Mutating a minibinder against elongation factor P

A tyrosine on a strand of bacterial elongation factor P stood out at this site, because both ends of a 64-residue minibinder rested against it. All structures and binding effects described here were computed, and none was measured.

Target: MIPAAELKKGDVLKVKEELCMVVEVSHGVTAGRVGAMTKLKLRNVKTGANHEKSCKQDEKFEEAELSKRKSEYLYKDGEKYAFMDSETYEQYSVSKSCLGKAAGLLTEGMPVYTLCSGEELVTVQLPSTINVKVAATMPPMKTDPSGNMGKQATLASGAEIMVPLFIKEGDLVKVDTLTGEYIERILEKKQ

Starting binder: SNKEKFFYNLMAPYISYEELEELKKNDPKEFLRQVKENGEKAMKERPGLDSIFKRPLAALEKEQ

In silico complex, binder last:
Amino acid sequence: MIPAAELKKGDVLKVKEELCMVVEVSHGVTAGRVGAMTKLKLRNVKTGANHEKSCKQDEKFEEAELSKRKSEYLYKDGEKYAFMDSETYEQYSVSKSCLGKAAGLLTEGMPVYTLCSGEELVTVQLPSTINVKVAATMPPMKTDPSGNMGKQATLASGAEIMVPLFIKEGDLVKVDTLTGEYIERILEKKQ
Amino acid sequence: SNKEKFFYNLMAPYISYEELEELKKNDPKEFLRQVKENGEKAMKERPGLDSIFKRPLAALEKEQ
């Protein structure tokens, strides 16, 4: 059992016999005599359903007992996404609803962690940021007076995001896997 | 095995699961040659998987 005050993003909880990931947590600060509240955003790891809960910081939650194993994303297989354990080569099929927006950010070979209960896969934990190639976008522009206007880019993974105007097709960009937003261009070293 | 499942899924555009199972039973050396040949074709189209392809291929070759 863990108090709400100690919950952090990424924790997996057992709530009413279902497993939910903490996707956001904020701890209120209360001036005066009223106990502080904790606001949780939870995602059901099986269905992908989101749920918000406000609770007292001393409310207890049951943590899920999950094994965390290094794995890689392989490819999309029909409507599901295939992952493979790096050590045992065990493969798992994961639904788009389990992955949500992260499905559009996966690139083949991406390192991830698979979270399992016994031998059953419960969910996948992606890196907080990833580097992805730009598959398509407008040619770079030099004359934009703002210099900070964005344009749409399609990533190699399939996601569409907004990027700065200097980005060109083939560039490697860093993206936040939680927000789906551009962070920076990555300059590749030549080998 | 898990290694074989990985290869079969990658190679599906080039050679069927049924054909690979037949080769495994009847001609294990040809099975490995086909896995390597068709796996390399798949890796040219899927460069992100090249490094993770080589690990299970090496393990499969040691089993034979």
């Amino acid at each position: 059992m863990i108090p709400a005050a100690e919950l952090k993003k990424g924790d997996v909880l057992k709530v009413k016999e279902e497993l939910c990931m903490v996707v956001e947590v904020s701890h209120g600060v209360t001036a005066g005599r009223v106990g502080a509240m904790t606001k949780l955003k939870l995602r059901n790891v099986k269905t992908g359903a989101n749920h918000e809960k406000s609770c007292k910081q001393d409310e207890k939650f049951e943590e899920a007992e999950l094994s965390k194993r290094k794995s890689e994303y392989l490819y999309k297989d029909g409507e599901k996404y295939a992952f493979m354990d790096s050590e045992t080569y065990e493969q798992y099929s994961v639904s788009k609803s389990c992955l949500g927006k992260a499905a559009g950010l996966l690139t083949e070979g991406m390192p991830v962690y698979t979270l399992c209960s016994g031998e059953e896969l419960v969910t996948v934990q992606l890196p907080s940021t990833i580097n992805v190639k730009v598959a398509a976008t407008m040619p770079p522009m030099k004359t934009d007076p703002s210099g900070n206007m964005g344009k749409q880019a399609t990533l190699a993974s399939g996601a569409e995001i907004m990027v700065p105007l200097f980005i060109k097709e083939g560039d490697l960009v860093k993206v936040d896997t939680l927000t789906g937003e551009y962070i920076e261009r990555i300059l590749e070293k030549k080998q | 095995s898990n290694k074989e499942k990985f290869f079969y899924n990658l190679m599906a555009p080039y050679i069927s699961y049924e054909e690979l199972e037949e080769l495994k039973k009847n001609d294990p050396k040809e099975f490995l040659r086909q896995v390597k040949e068709n796996g390399e074709k798949a890796m040219k189209e899927r460069p992100g998987l090249d490094s993770i392809f080589k690990r299970p291929l090496a393990a499969l070759e040691k089993e034979q």

That residue, target Tyr89, was surrounded by binder Asn2, Lys3, Arg55 and Pro56. Binder Phe6 and Leu49 covered a hydrophobic patch around target Leu74, while binder Arg46 and Arg55 formed salt bridges with target Glu108 and Glu72, respectively. Each mutant was compared with its parent, the best design at that point.

Mutant 1. R46Y and L49N replaced the loop arginine paired with target Glu108 and the helix 4 leucine lying against target Leu74 and Glu108. Given these mutations, binding was expected to be greatly diminished. No reliable pose emerged, plausibly because a charge pair and a hydrophobic contact were removed together.

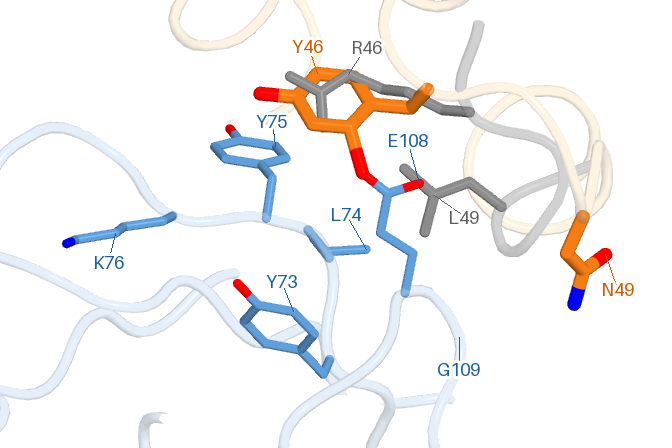
R46Y and L49N near target Leu74, Tyr75 and Glu108, with old side chains gray, new ones orange and target residues blue. The close-ups each come from a single predicted structure, whose polar contacts are dashed; the description keeps to bonds found in a majority of the models.

Mutant 2. F6T shrank the helix 1 residue covering target Leu74 and Met84, and L49M changed the leucine that shared Leu74. This mutant was predicted to bind far worse, and it could not be placed with confidence. Threonine was probably too small to cover the patch, although its effect was not isolated.

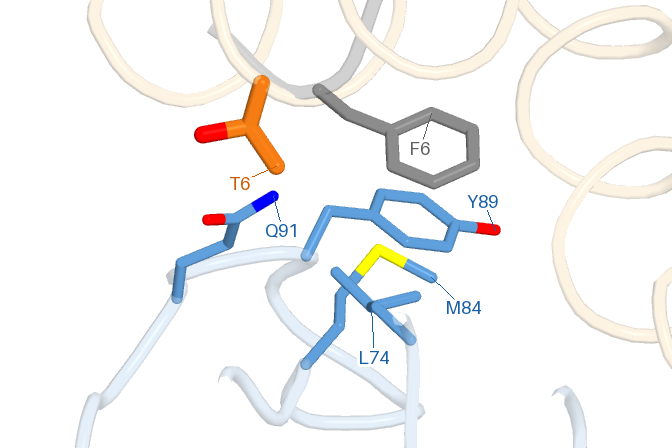
F6T beside target Leu74, Met84 and Tyr89.

Mutant 3. K3R altered the lysine against target Tyr89, and D50L replaced a helix 4 aspartate with no consistent target contact. Predicted affinity went up, and this became the parent. Arg3 still lay against Tyr89, while Leu50 found no steady partner. Arginine may stack better on the ring, or leucine may favor the helix, but neither mutation could be credited alone.

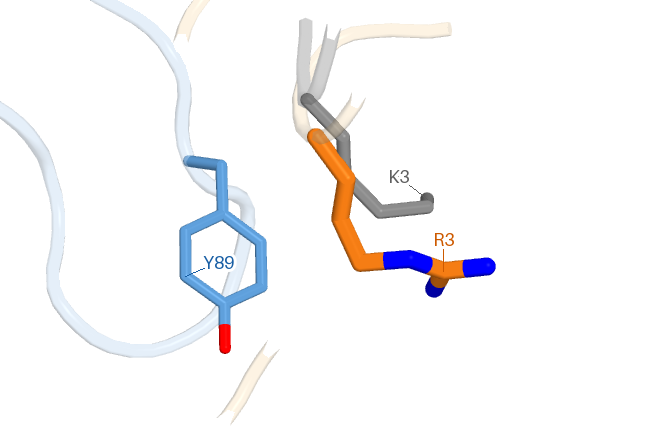
K3R beside target Tyr89.

Mutant 4. R46Y, this time alone, replaced an arginine that now touched target Tyr75 as well as bridging to Glu108. The mutant was modelled as binding much less strongly than the parent. It had no dependable pose, suggesting that a neutral aromatic ring could not stand in for the charge pair.

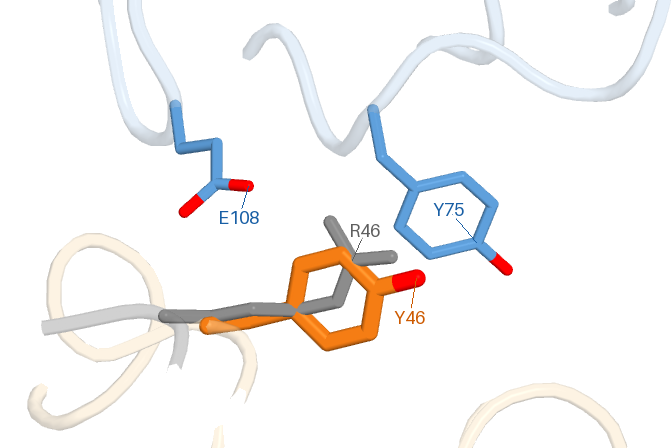
R46Y with target Tyr75 and Glu108.

Mutant 5. E4D shortened a helix 1 glutamate that made no lasting contact with the target. Binding was expected to improve greatly, and the mutation was carried forward. Asp4 also stayed out of steady contact, but binder Asn2 gained packing against target Glu90, and binder Ile52 against target Gly109. A small shift in seating was possible, though these contacts hardly explained so large a gain.

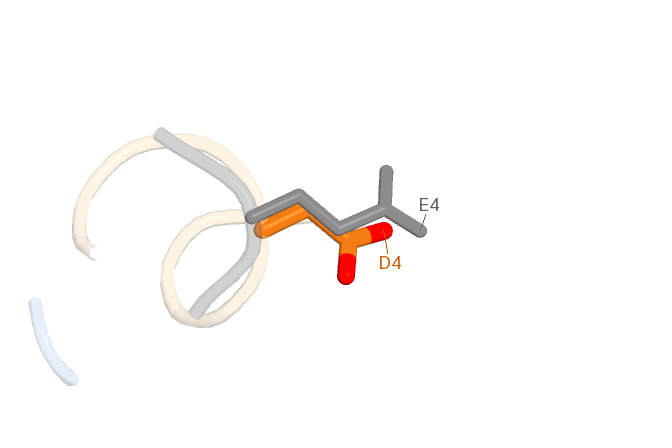
E4D on the binder, with no target residue near enough to draw.

Mutant 6. N9P put proline into helix 1, where asparagine had only grazed target Tyr75 and Gln91. The prediction here was far worse binding. No trustworthy pose was found. Proline lacks the backbone hydrogen that a helix needs, so it likely distorted the segment carrying binder Phe6.

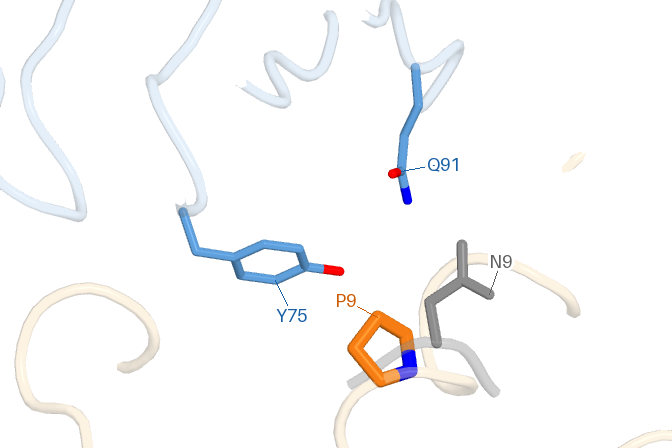
N9P laid onto the parent's pose, near target Tyr75 and Gln91.

Mutant 7. R46Q substituted a neutral amide for the arginine that lay on target Tyr75 and paired with Glu108. Computed affinity dropped sharply. Gln46 touched Glu108 without a salt bridge and no longer reached Tyr75. Binder Asn2 also lost its packing on target Glu90, and binder Phe6 on target Leu74, suggesting that the loop helped seat helix 1.

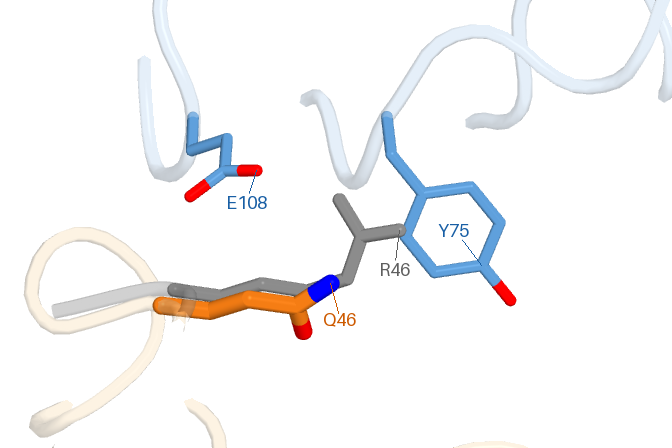
R46Q with target Tyr75 and Glu108.

Mutant 8. R46M offered a long, uncharged side chain in place of the same arginine on target Tyr75 and Glu108. It was predicted to bind less strongly than the parent. Met46 touched both residues but could form no salt bridge. Keeping the Tyr75 contact may explain why it cost less than glutamine.

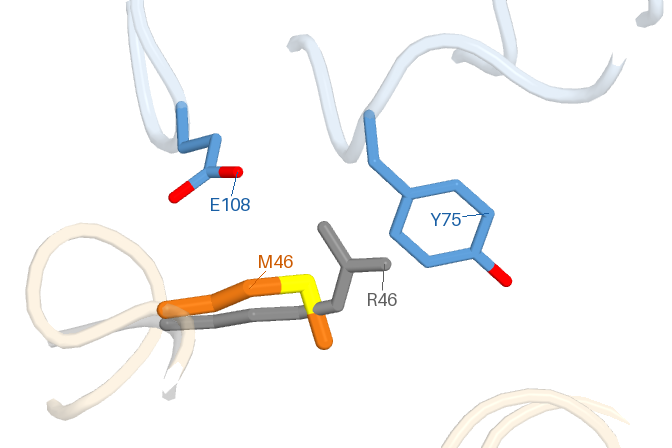
R46M with target Tyr75 and Glu108.

Mutant 9. R3A trimmed the arginine on target Tyr89, and R46K exchanged the one on target Tyr75 and Glu108 for lysine. Given both, expected binding was much diminished. Ala3 still touched Tyr89, but Lys46 only brushed its partners. Binder Arg55 gained a backbone hydrogen bond to Tyr89 and binder Ala59 packed against that tyrosine, while binder Ile52 left target Gly109. Positive charge alone seemed insufficient at position 46, though R3A may have shared the blame.

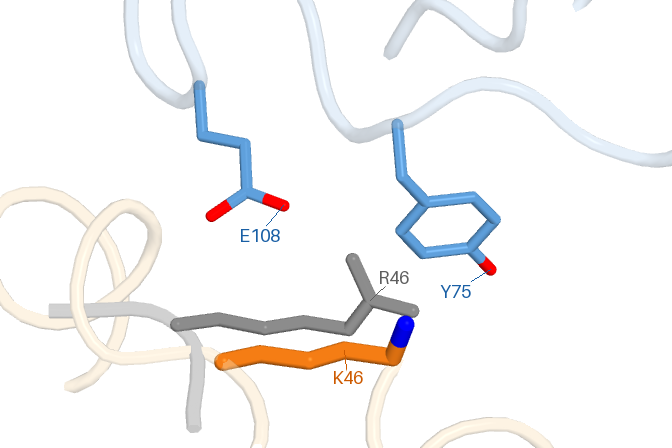
R46K with target Tyr75 and Glu108.

Mutant 10. P56A replaced the helix 4 proline resting on target Tyr89. This one was predicted to bind better and became the parent. Ala56 kept the contact, binder Arg55 gained packing on target Ser86, and binder Ile52 lost target Gly109. Alanine may have relaxed the helix while remaining small enough to fit beside the ring.

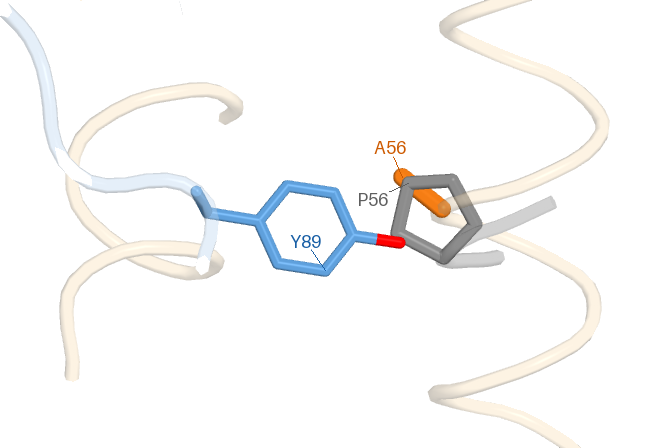
P56A beside target Tyr89.

Mutant 11. L49Y enlarged the leucine nestled among target Leu74, Tyr75 and Glu108. Modelled affinity fell steeply. Tyr49 hydrogen bonded to the Leu74 backbone and touched Leu74 and Glu108, but neither it nor binder Arg46 packed on Tyr75, and binder Phe6 lost Leu74. The ring probably crowded its neighbors, at a cost the hydrogen bond could not repay.

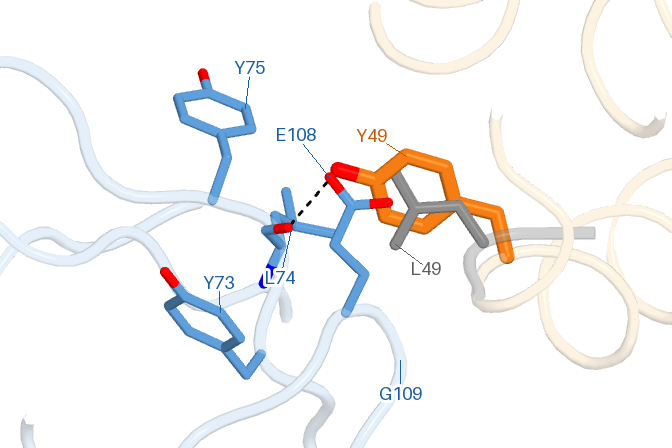
L49Y among target Leu74, Tyr75 and Glu108.

Mutant 12. L49M alone swapped that leucine, on target Leu74, Tyr75 and Glu108, for an unbranched side chain. Computed binding was weaker than the parent's. Met49 retained Leu74 and Glu108, but both it and binder Arg46 lost Tyr75. Leucine's shape apparently mattered along with its hydrophobicity.

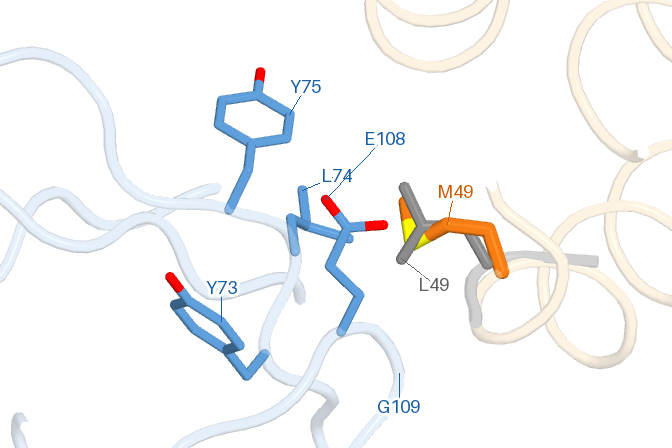
L49M among target Leu74, Tyr75 and Glu108.

Mutant 13. R3F placed an aromatic ring where arginine had met target Tyr89. Binding was expected to be far weaker. Phe3 still touched Tyr89, and binder Asn2, Asn9 and Ile52 gained contacts with target Gln91, Tyr75 and Leu74, respectively. However, binder Arg46 and Leu49 came off Tyr75, and binder Arg55 stopped packing on target Ser86. The ring may have tilted the binder into a poorer fit.

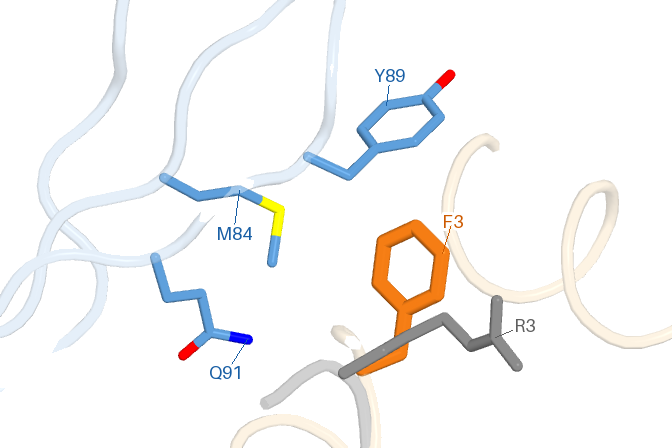
R3F near target Met84, Tyr89 and Gln91, with the parent laid onto the mutant's pose.

Mutant 14. I52N made a polar residue of the helix 4 isoleucine lying against target Glu72. The prediction was worse binding. Asn52 hydrogen bonded to Glu72 and touched target Met84, while binder Arg55 lost its packing on target Ser86. The new bond probably did not offset the cost of stripping water from an amide.

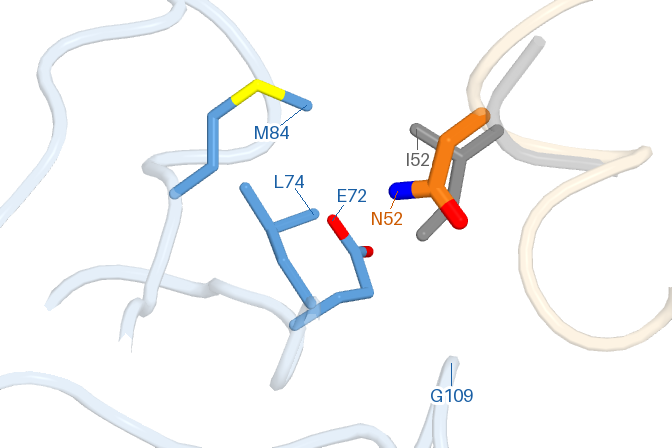
I52N near target Glu72, Leu74 and Met84.

Mutant 15. R3H changed the arginine on target Tyr89, and K5V changed a helix 1 lysine that just skimmed target Gln91. Predicted affinity went down by a large margin. His3 and Val5 made the same contacts as before, so the contacts offered no explanation, and neither mutation was tested alone.

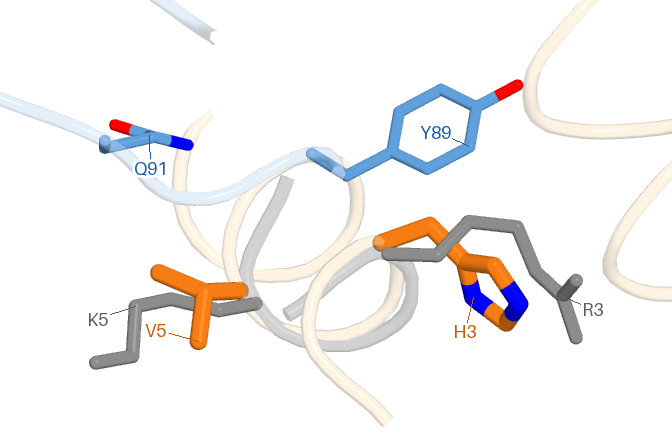
R3H and K5V near target Tyr89 and Gln91.

The best design was mutant 10, carrying K3R, E4D, D50L and P56A. It had a confidently modelled interface and was predicted to bind far better than the start.

Final binder: SNRDKFFYNLMAPYISYEELEELKKNDPKEFLRQVKENGEKAMKERPGLLSIFKRALAALEKEQ

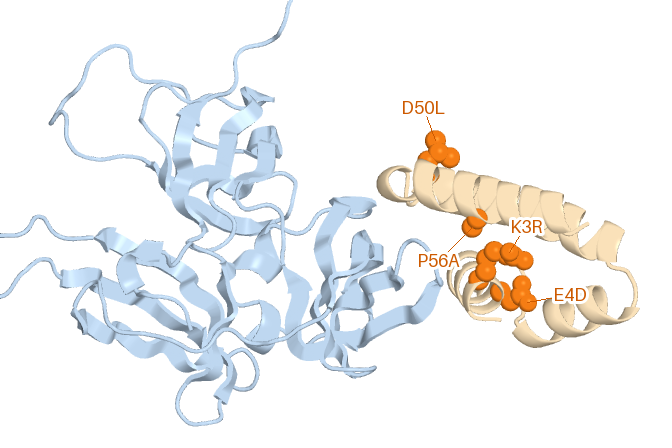
The final complex, with the target pale blue, the binder pale orange and side chains that differ from the start as orange spheres.

Against this target, the predictions favored arginine at binder position 46, where it could both lie on target Tyr75 and pair with Glu108, and leucine at 49, which shared target Leu74 with binder Phe6. Around target Tyr89, they favored arginine at binder position 3 and alanine over proline at 56. Isoleucine beat asparagine at 52, and aspartate beat glutamate at 4 despite making no steady contact. Binder Asn2 and Arg55 supplied polar links to target Glu90 and Glu72 but were never varied. The predictions argued against proline within helix 1, an uncharged residue at 46, rings at 3 or 49, and giving up snug hydrophobic packing for an extra hydrogen bond.